Tuning an antibody Fv against an ANTAR domain-containing protein

The target was an ANTAR domain-containing protein from Hyphomicrobiales, possibly a single domain of it. Its site was mostly helical, with a hydrophobic patch beside a polar surface rich in arginines.

Target sequence: MDYAHTDDGCFDDSALLVMGVAFDDACRSLRHLSRNYQTRELLALRIVGAAIRGERDPIRLCSQATSGLHVANGAELMSA

Starting antibody Fv: VH: QVQLKESGPGLVAPSQSLSITCTVSGFPILFYGINWVRQPPGKGLEWLGMIKFFGGTLYNSALKSRLSISKDNSKSQVFLKMNSLHTDDTARYYCARGDDDSLSYWGQGTTLTVSS VL: DIQMTQSPASLSASVGETVTITCRASGNVRKYLAWYQQKQGKSPQLLVYYASELADGVPSRFSGSGSGTQYSLKINSLQPEDFGSYYCQHEYGTQLTFGGGTKLEIK

Folding the sequences together gives this model.
Amino acid sequence: MDYAHTDDGCFDDSALLVMGVAFDDACRSLRHLSRNYQTRELLALRIVGAAIRGERDPIRLCSQATSGLHVANGAELMSA
Amino acid sequence: QVQLKESGPGLVAPSQSLSITCTVSGFPILFYGINWVRQPPGKGLEWLGMIKFFGGTLYNSALKSRLSISKDNSKSQVFLKMNSLHTDDTARYYCARGDDDSLSYWGQGTTLTVSS
Amino acid sequence: DIQMTQSPASLSASVGETVTITCRASGNVRKYLAWYQQKQGKSPQLLVYYASELADGVPSRFSGSGSGTQYSLKINSLQPEDFGSYYCQHEYGTQLTFGGGTKLEIK
């Protein structure tokens, strides 16, 4: 699967850079949960989706990717 | 099950180029960074570089001018190229899957000897 | 650039003893530090990530700790199979750096 591809063409290098930063930050914020392949796929799809809609801020990309995946104190990390 | 296997030439003359292939199975390399690490005989580990999930590359700054990392997602392969080889490049070369802050799965490594 | 200083460079201990290996960073690495074991003739294996999280299958006699610039790997009740080399590793910015290593010999 080529996640750099869209209907209008590929993401440019600056978009790919910020998407990569956001993916790395999202994985780090989820710690051991991000070692799971399905979690990584979900994060990637969310970042690509937000970038297709025009998001280019790595902080907002990361926030959108991890939405609903962190937990309140004392609960499972995969709920919210 | 995640597996990585390095394949390279074994012996190369000085000034020539090295090409080593890392073949990955168990999960697509698409979602993980693939790192290259080497270990000279009797010495420690030295990180060479990585190729990220979105295809970006990072290199050890001391070696950057001689290194190139690329991948072929359809073959689940990552490639390391190193130019202008010197006898000090003799080492065991590993590829390893990165989980962002750690290298969780390693190949067996392949030995490169640089000798005339 | 963050430099990693690992100590001691070599260590001898008896089975049943407790040993500690340290890794000092030249700046705050915010617990993004991992530990690896490498047995003679084998590939490195991840022991600890994020300073204190045990990798899958690692015996509980191994533990990691630390924050800021100072990190430690502790091996309780040393076993014969613990012989080998140990490396810390940190990622800072665009560089991934290994410590110099510690060779652990079992008496």
């Amino acid at each position: 699967m080529d996640y750099a591809h869209t209907d209008d063409g590929c993401f440019d290098d600056s978009a790919l850079l910020v998407m990569g930063v956001a993916f790395d930050d999202a994985c780090r914020s989820l710690r051991h949960l991000s070692r799971n392949y399905q979690t990584r796929e979900l994060l990637a799809l969310r970042i690509v989706g937000a970038a297709i809609r025009g998001e280019r801020d790595p902080i907002r990309l990361c926030s959108q990717a991890t939405s609903g995946l962190h937990v309140a104190n004392g609960a499972e990390l995969m709920s919210a | 099950q995640v597996q990585l296997k390095e394949s390279g030439p074994g012996l190369v003359a000085p000034s020539q180029s090295l090409s080593i292939t890392c073949t990955v199975s168990g999960f697509p390399i698409l979602f993980y960074g693939i790192n290259w690490v080497r270990q000279p005989p009797g010495k420690g580990l030295e990180w060479l570089g990585m190729i990220k999930f979105f295809g970006g590359t990072l290199y050890n700054s001391a070696l950057k001018s001689r290194l190139s990392i690329s991948k072929d997602n359809s073959k689940s392969q990552v490639f390391l190229k190193m130019n202008s080889l010197h006898t000090d490049d003799t080492a065991r070369y590993y590829c390893a899957r990165g989980d962002d802050d750690s290298l969780s799965y390693w190949g067996q490594g392949t030995t490169l000897t640089v000798s005339s | 650039d963050i430099q990693m200083t690992q100590s001691p460079a070599s260590l001898s201990a008896s089975v049943g003893e407790t040993v500690t290996i340290t890794c000092r960073a030249s700046g705050n690495v915010r617990k993004y530090l991992a530990w690896y074991q490498q047995k003679q003739g084998k590939s490195p294996q991840l022991l600890v990530y994020y300073a204190s999280e045990l990798a899958d299958g690692v015996p509980s006699r191994f533990s990691g700790s630390g924050s800021g610039t100072q990190y430690s790997l502790k091996i309780n009740s040393l076993q014969p199979e613990d012989f080998g080399s140990y490396y810390c590793q940190h990622e800072y910015g665009t560089q991934l750096t290994f410590g110099g290593g510690t060779k652990l010999e079992i008496k």

All structures and binding outcomes here were computational estimates, and none was measured. Numbering is sequential along each chain, without an antibody scheme. H: and L: mark the binder's heavy and light chains, and unprefixed residues belong to the target.

In the starting model, CDR-H1 lay against Tyr3, Tyr37 and Arg40, CDR-H2 covered the hydrophobic patch around Phe23 and reached Asp24, and CDR-H3 and the light chain faced the arginines. A script chose the replacements, applying each set to the running best.

In step 1, binding was evaluated for H:D99R + L:Y50L, which was predicted to hurt it. H:Asp99 had formed a salt bridge with Arg35, and L:Tyr50 had rested against Arg31. The variant could not be placed reliably, so its contacts were unknown, although a positive charge facing Arg35 was a plausible liability. The starting design was kept.

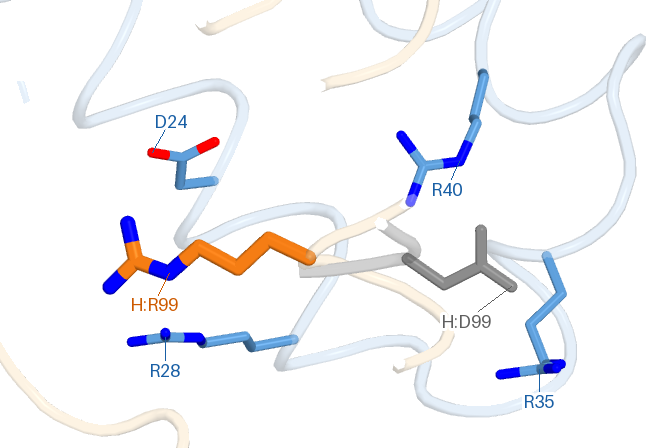
H:D99R laid onto the earlier pose near Arg28, Arg35 and Arg40, with the old side chain gray, the new one orange and target residues blue. Throughout, dashed lines are the polar contacts of just the one model drawn; some don't hold up in repeat predictions, and the text doesn't count them.

What H:F54L + L:Y32E did in step 2 was reduce predicted binding. H:Phe54 in CDR-H2 had covered hydrophobic residues including Leu16, Met19 and Phe23, while L:Tyr32 in CDR-L1 had lain against Arg28. No dependable pose emerged to show which change was costly, and both were dropped.

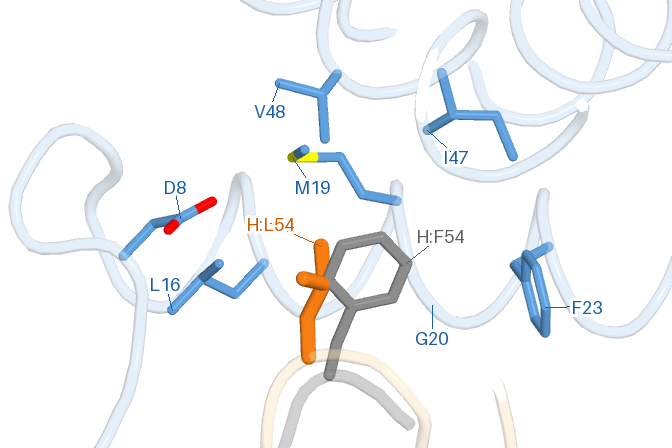
H:F54L with Leu16, Met19, Phe23, Ile47 and Val48.

Against the target, the H:Y32L + L:Y32D variant of step 3 was predicted to perform worse than the running best. H:Tyr32 in CDR-H1 had hydrogen-bonded to the Arg35 backbone and packed against Arg40. The new pose was uncertain, but a leucine side chain cannot make that bond, and aspartate offers Arg28 no ring to lie against.

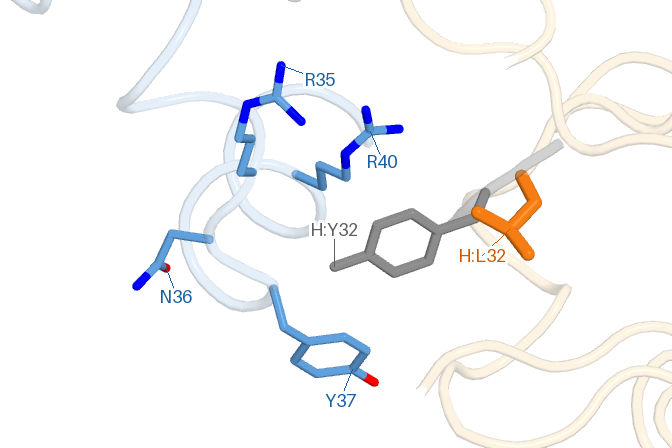
H:Y32L with Arg35, Asn36, Tyr37 and Arg40.

Step 4 evaluated H:Y32I + H:D100E, which hurt modelled binding. Isoleucine removed the same heavy-chain tyrosine, and glutamate lengthened a CDR-H3 residue that had touched Cys27 and paired with Arg40. Without a trustworthy structure the cause stayed open, and the starting design remained the running best.

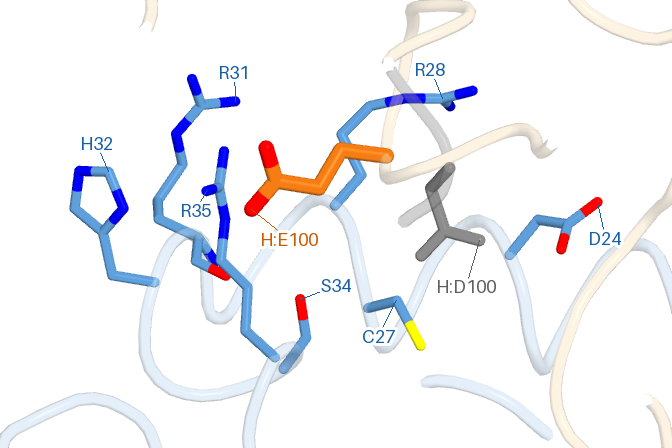
H:D100E with Asp24, Cys27, Arg28 and Arg31.

In step 5, H:F31L + H:D100Q greatly boosted predicted binding and became the running best. In CDR-H1, H:Leu31 kept the phenylalanine's contacts with Tyr3, Tyr37 and Glu41 and its backbone hydrogen bond to Arg40, while packing against Arg40 in place of Ala44. H:Gln100 traded the Arg40 salt bridge for hydrogen bonds to both Asp24 and Arg40, and its backbone bonded to Arg28. Nearby, H:Asp101 gained a salt bridge with Arg35. An amide both donates and accepts hydrogen bonds, which probably suited a spot between opposite charges, though neither replacement was tested alone.

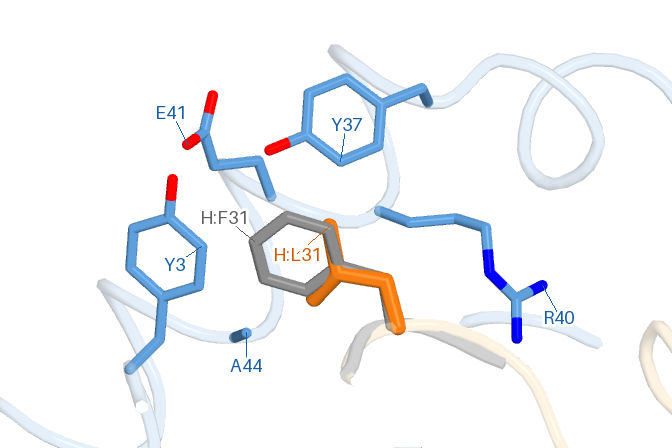
H:F31L with Tyr3, Tyr37, Arg40, Glu41 and Ala44.

The H:Q100P + L:Y92L variant of step 6 was computed to bind worse than the running best. Proline still touched Cys27 and Arg28 but made none of glutamine's hydrogen bonds, and H:Tyr32 and H:Asp99 lost their hold on Arg35. The CDR-L3 position had no lasting target contact with either side chain, so proline was the likelier cause.

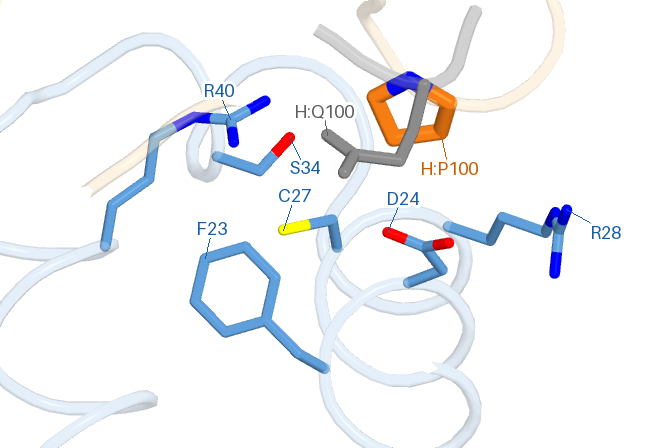
H:Q100P with Asp24, Cys27, Arg28 and Arg40.

Binding was evaluated in step 7 for H:Y32K + H:S104E, which was predicted to hurt it badly. Lysine lost the tyrosine's bond to the Arg35 backbone and put a positive charge beside Arg40. In CDR-H3, H:Glu104 formed a salt bridge with Arg35, which serine had only grazed, while H:Asp99 switched from Arg35 to Arg40. The new pairings apparently could not offset the losses and the repulsion.

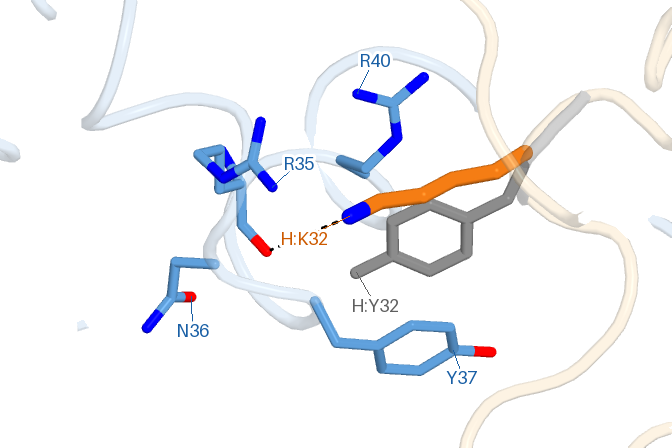
H:Y32K with Arg35, Tyr37 and Arg40.

What H:L31I + H:Y32L did in step 8 was sharply reduce predicted binding. The original pair had fitted against Tyr3, Tyr37 and Arg40, whereas the variant had no reliable pose. Losing the tyrosine, or branching the neighbouring side chain closer to the backbone, may have spoiled that fit.

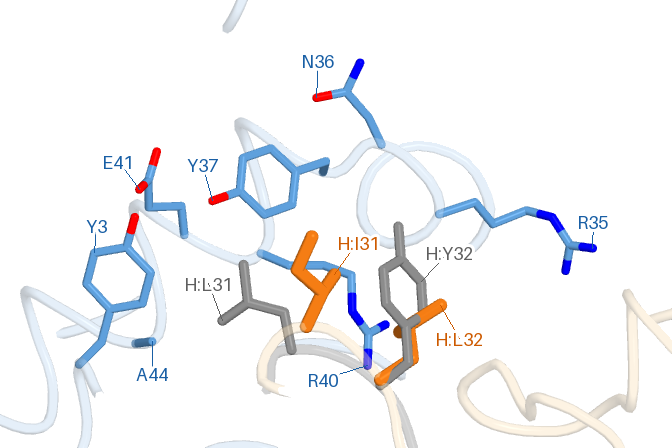
H:L31I + H:Y32L laid onto the earlier pose beside Tyr3, Arg35, Tyr37 and Arg40.

In step 9, the H:G55Y + H:D99W variant was predicted to perform on par with the running best, which was retained. Where glycine in CDR-H2 had hardly reached the target, H:Tyr55 packed against Leu17, Gly20 and Val21 and hydrogen-bonded to Asp24 and the Val21 backbone. H:Trp99 stayed against Arg35 and bonded to Ser34, but the salt bridge was gone, and H:Gln100 let go of Asp24. Gains and losses seemed to cancel.

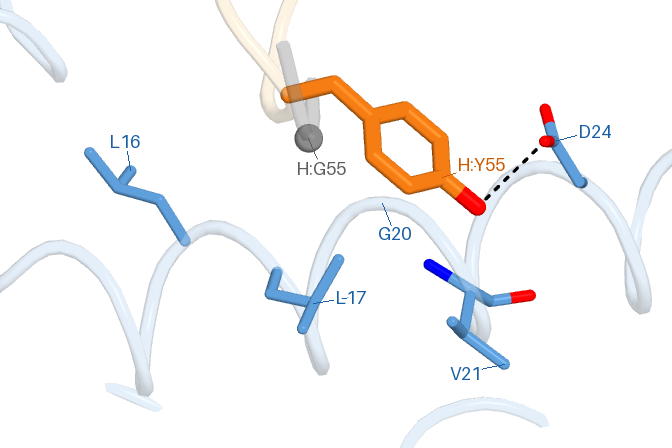
H:G55Y with Leu17, Gly20, Val21 and Asp24.

Step 10 evaluated H:L31M + H:G55R, which neither helped nor hurt computed binding and was not kept. Methionine preserved most of leucine's contacts, exchanging Tyr3 for Ala44, as might be expected of a flexible hydrophobic residue of similar size. H:Arg55 touched Leu16 and formed a salt bridge with Asp13, without any net benefit to the pair.

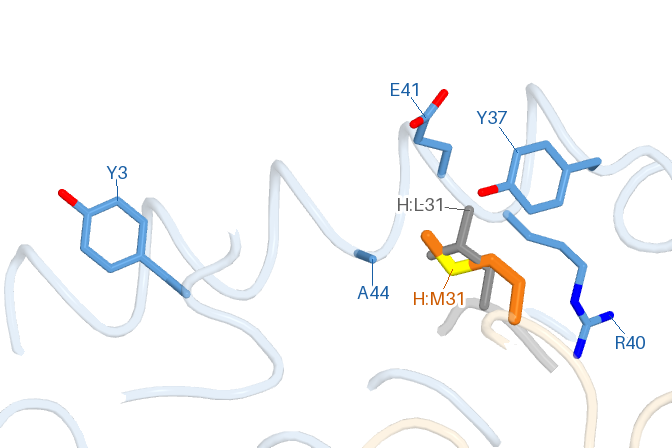
H:L31M with Tyr3, Tyr37, Glu41 and Ala44.

The effect of H:L31E + H:Y32I in step 11 was a large drop in predicted binding. The variant's contacts could not be established. Glutamate may have been unwelcome where leucine had packed against Tyr3, Tyr37 and the acidic Glu41, and isoleucine could not reproduce the tyrosine's hydrogen bond.

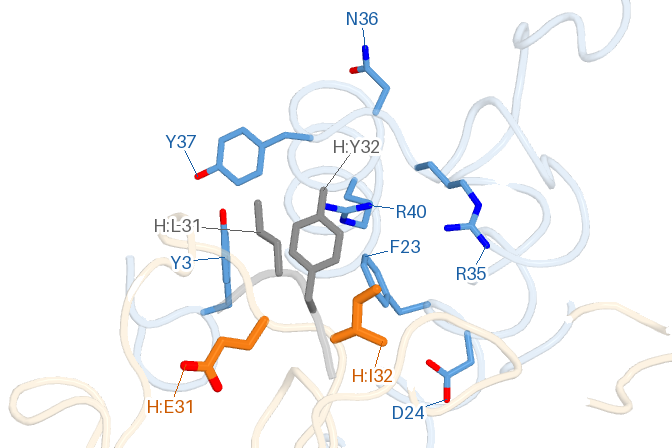
H:L31E + H:Y32I with Tyr3, Arg35, Tyr37 and Arg40.

Against the target, the H:G55D + H:Q100E variant of step 12 was modelled as worse than the running best. H:Asp55 found no stable partner. H:Glu100 formed a salt bridge with Arg40 but set a negative charge beside Asp24, and Arg35 lost contacts with H:Asp101, H:Ser102 and L:Tyr49. Because glutamate and glutamine have nearly the same shape, this suggested that the neutral amide mattered.

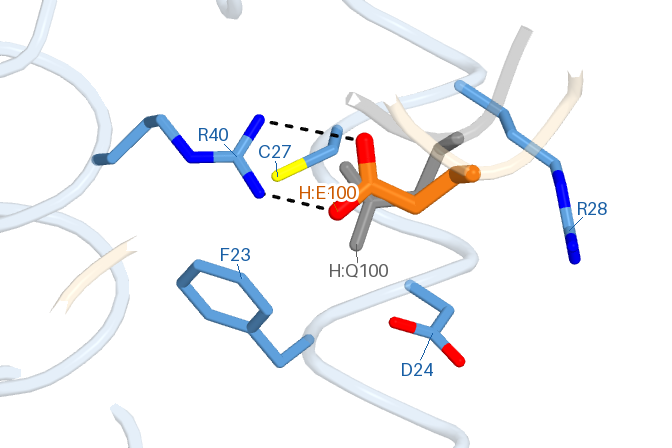
H:Q100E with Asp24, Cys27, Arg28 and Arg40.

In step 13, binding was evaluated for H:F54A + H:D101E, which was predicted to help it and gave a new running best. H:Phe54 had by then lain against Ala4, Met19, Gly20, Phe23, Ala44 and Val48, whereas alanine touched only Leu16. In CDR-H3, the longer H:Glu101 paired with Arg31 instead of Arg35, and several other Arg35 contacts disappeared. These contacts did not readily explain the gain. The Arg31 pairing may have been favourable, or removing the ring may have let the loop settle better.

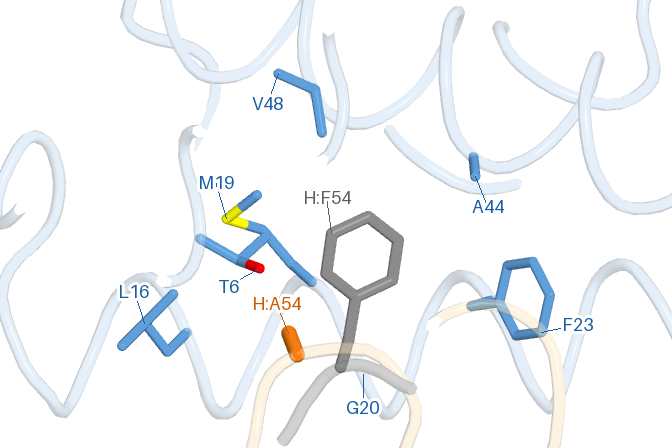
H:F54A with Leu16, Met19, Phe23 and Val48.

What H:E101D + L:Y49E did in step 14 was leave predicted binding about as it was, so neither was carried forward. The shortened H:Asp101 lost Arg31 and only brushed Arg28. In the light-chain framework, L:Glu49 replaced the tyrosine's packing against Arg35 with a salt bridge, which may have compensated.

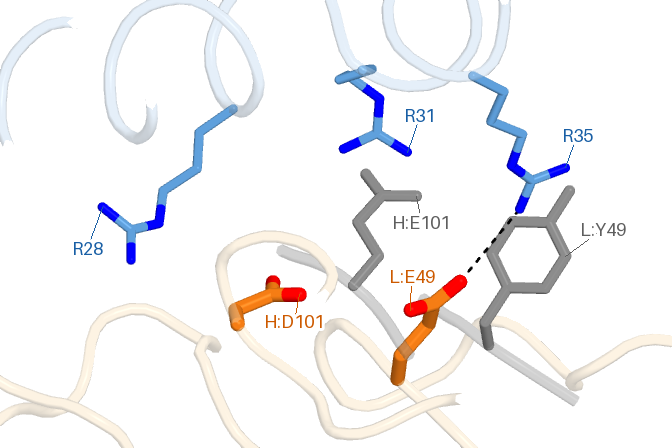
H:E101D + L:Y49E with Arg28, Arg31 and Arg35.

The H:L30D + L:Y50D variant of step 15 was predicted to bind on par with the running best and was set aside. In CDR-H1, H:Asp30 kept leucine's contact with Tyr3, lost Ala4 and came near the like-charged Asp2, while L:Asp50 lost the contact with Arg31. The binder also shifted, bringing H:Lys52 onto Leu17 and H:Phe53 onto Met19 and Gly20, which perhaps offset those costs.

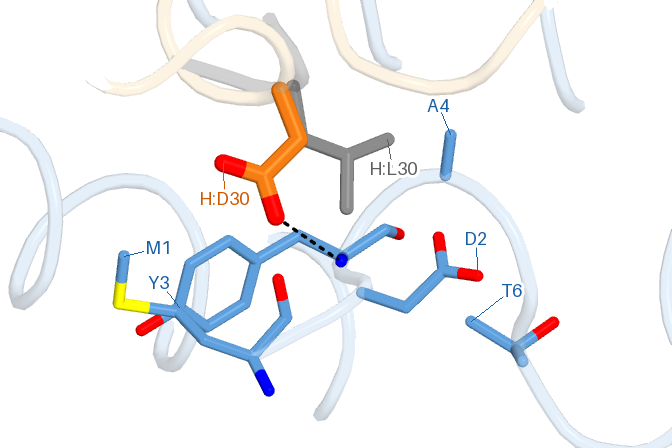
H:L30D with Asp2, Tyr3 and Ala4.

Step 16 evaluated H:F53P + L:Y32V, which severely hurt predicted binding. H:Phe53 in CDR-H2 had packed against Phe23 and Ala44; proline kept only Phe23, and L:Val32 no longer held Arg28. The pose moved, CDR-H1 lost contacts with Tyr3, and the salt bridge from H:Lys52 to Asp24 broke. Either ring may have helped seat the binder, and proline may also have distorted its loop.

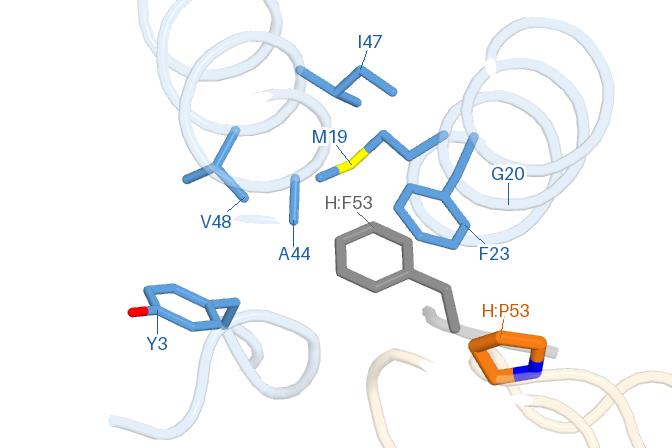
H:F53P with Tyr3, Met19, Phe23 and Ala44.

In step 17, H:G55D + H:G56R boosted predicted binding and became the running best. Neither CDR-H2 glycine had been in steady contact with the target. H:Arg56 now joined H:Lys52 in pairing with Asp24, H:Phe53 gained Met19, and H:Tyr32 recovered its bond to the Arg35 backbone. H:Asp55 sat near the like-charged Asp7, so arginine seemed the likelier contributor, although its effect was not isolated.

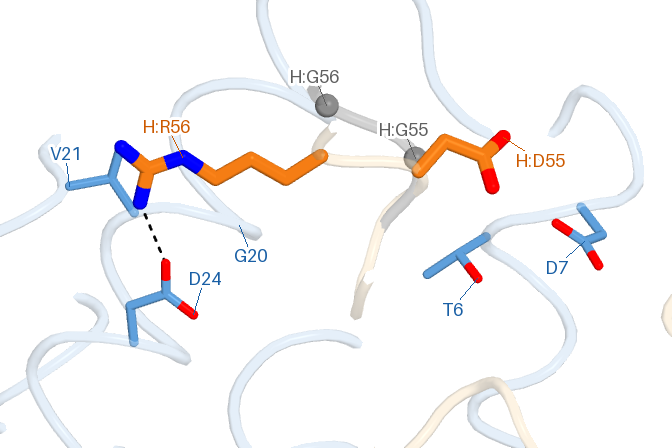
H:G55D + H:G56R with Asp7, Val21 and Asp24.

Against the target, the H:L30I + H:S104D variant of step 18 was predicted to perform far worse than the running best. H:Ile30 touched Asp2 and Tyr3 instead of Tyr3 and Ala4, and H:Asp104 found no partner where serine had grazed Arg35. H:Phe53 and H:Ala54 both lost Met19, and the framework residue H:Lys71 lost its salt bridge with Asp7. The damage thus seemed to spread beyond the replaced residues.

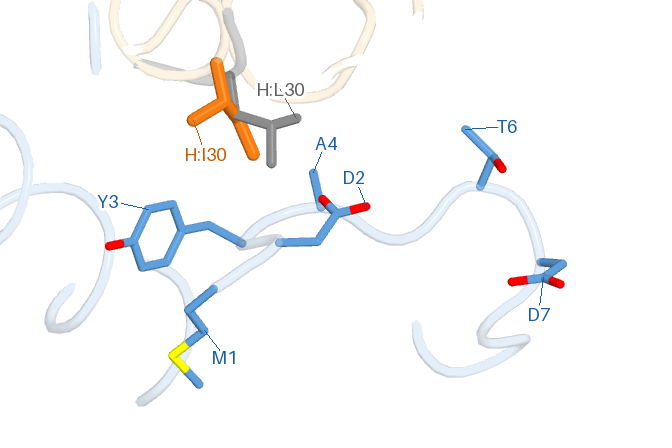
H:L30I with Asp2, Tyr3, Ala4 and Asp7.

The best design overall came from step 17 and carried H:F31L + H:F54A + H:G55D + H:G56R + H:D100Q + H:D101E. Its interface was modelled with confidence, and it was predicted to bind far better than the starting design.

Final sequence: VH: QVQLKESGPGLVAPSQSLSITCTVSGFPILLYGINWVRQPPGKGLEWLGMIKFADRTLYNSALKSRLSISKDNSKSQVFLKMNSLHTDDTARYYCARGDQESLSYWGQGTTLTVSS VL: DIQMTQSPASLSASVGETVTITCRASGNVRKYLAWYQQKQGKSPQLLVYYASELADGVPSRFSGSGSGTQYSLKINSLQPEDFGSYYCQHEYGTQLTFGGGTKLEIK

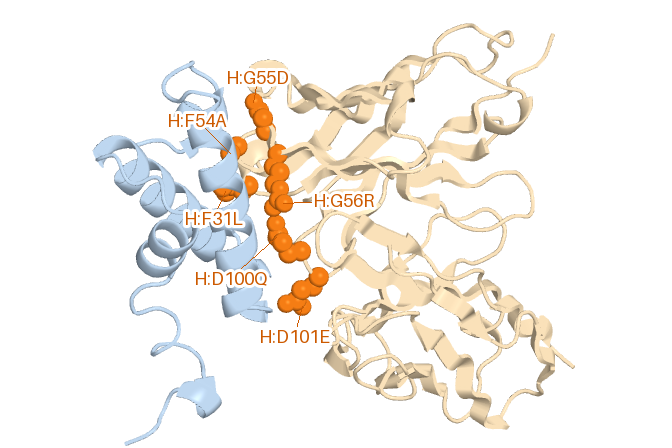
The whole final complex, with the target pale blue, the binder pale orange and side chains that differ from the start as orange spheres.

Because replacements always came in pairs, the preferences of single positions remained inferences. Against Tyr3, Tyr37 and Arg40, the predictions favored a hydrophobic H:Leu31, with methionine apparently tolerated, next to the ring and hydroxyl of H:Tyr32. Over the hydrophobic patch they favored an aromatic H:Phe53 beside a small H:Ala54. Around Asp24 they favored the positive H:Lys52 and H:Arg56, with the neutral amide of H:Gln100 linking Asp24 to Arg40. The other arginines were met by acids and tyrosines: H:Asp99 and L:Tyr49 at Arg35, H:Glu101 and L:Tyr50 at Arg31, and L:Glu91 at Arg28.

The predictions went against every variant that replaced H:Tyr32 or L:Tyr32, and against those with proline for H:Phe53, proline or glutamate at the H:Gln100 position, arginine for H:Asp99, isoleucine for H:Leu30 or H:Leu31, or an acid for H:Leu31 or H:Ser104. An added salt bridge was often not enough, and on this surface of mixed charge the predictions tended to favor side chains that suited their neighbours as well as their direct partner.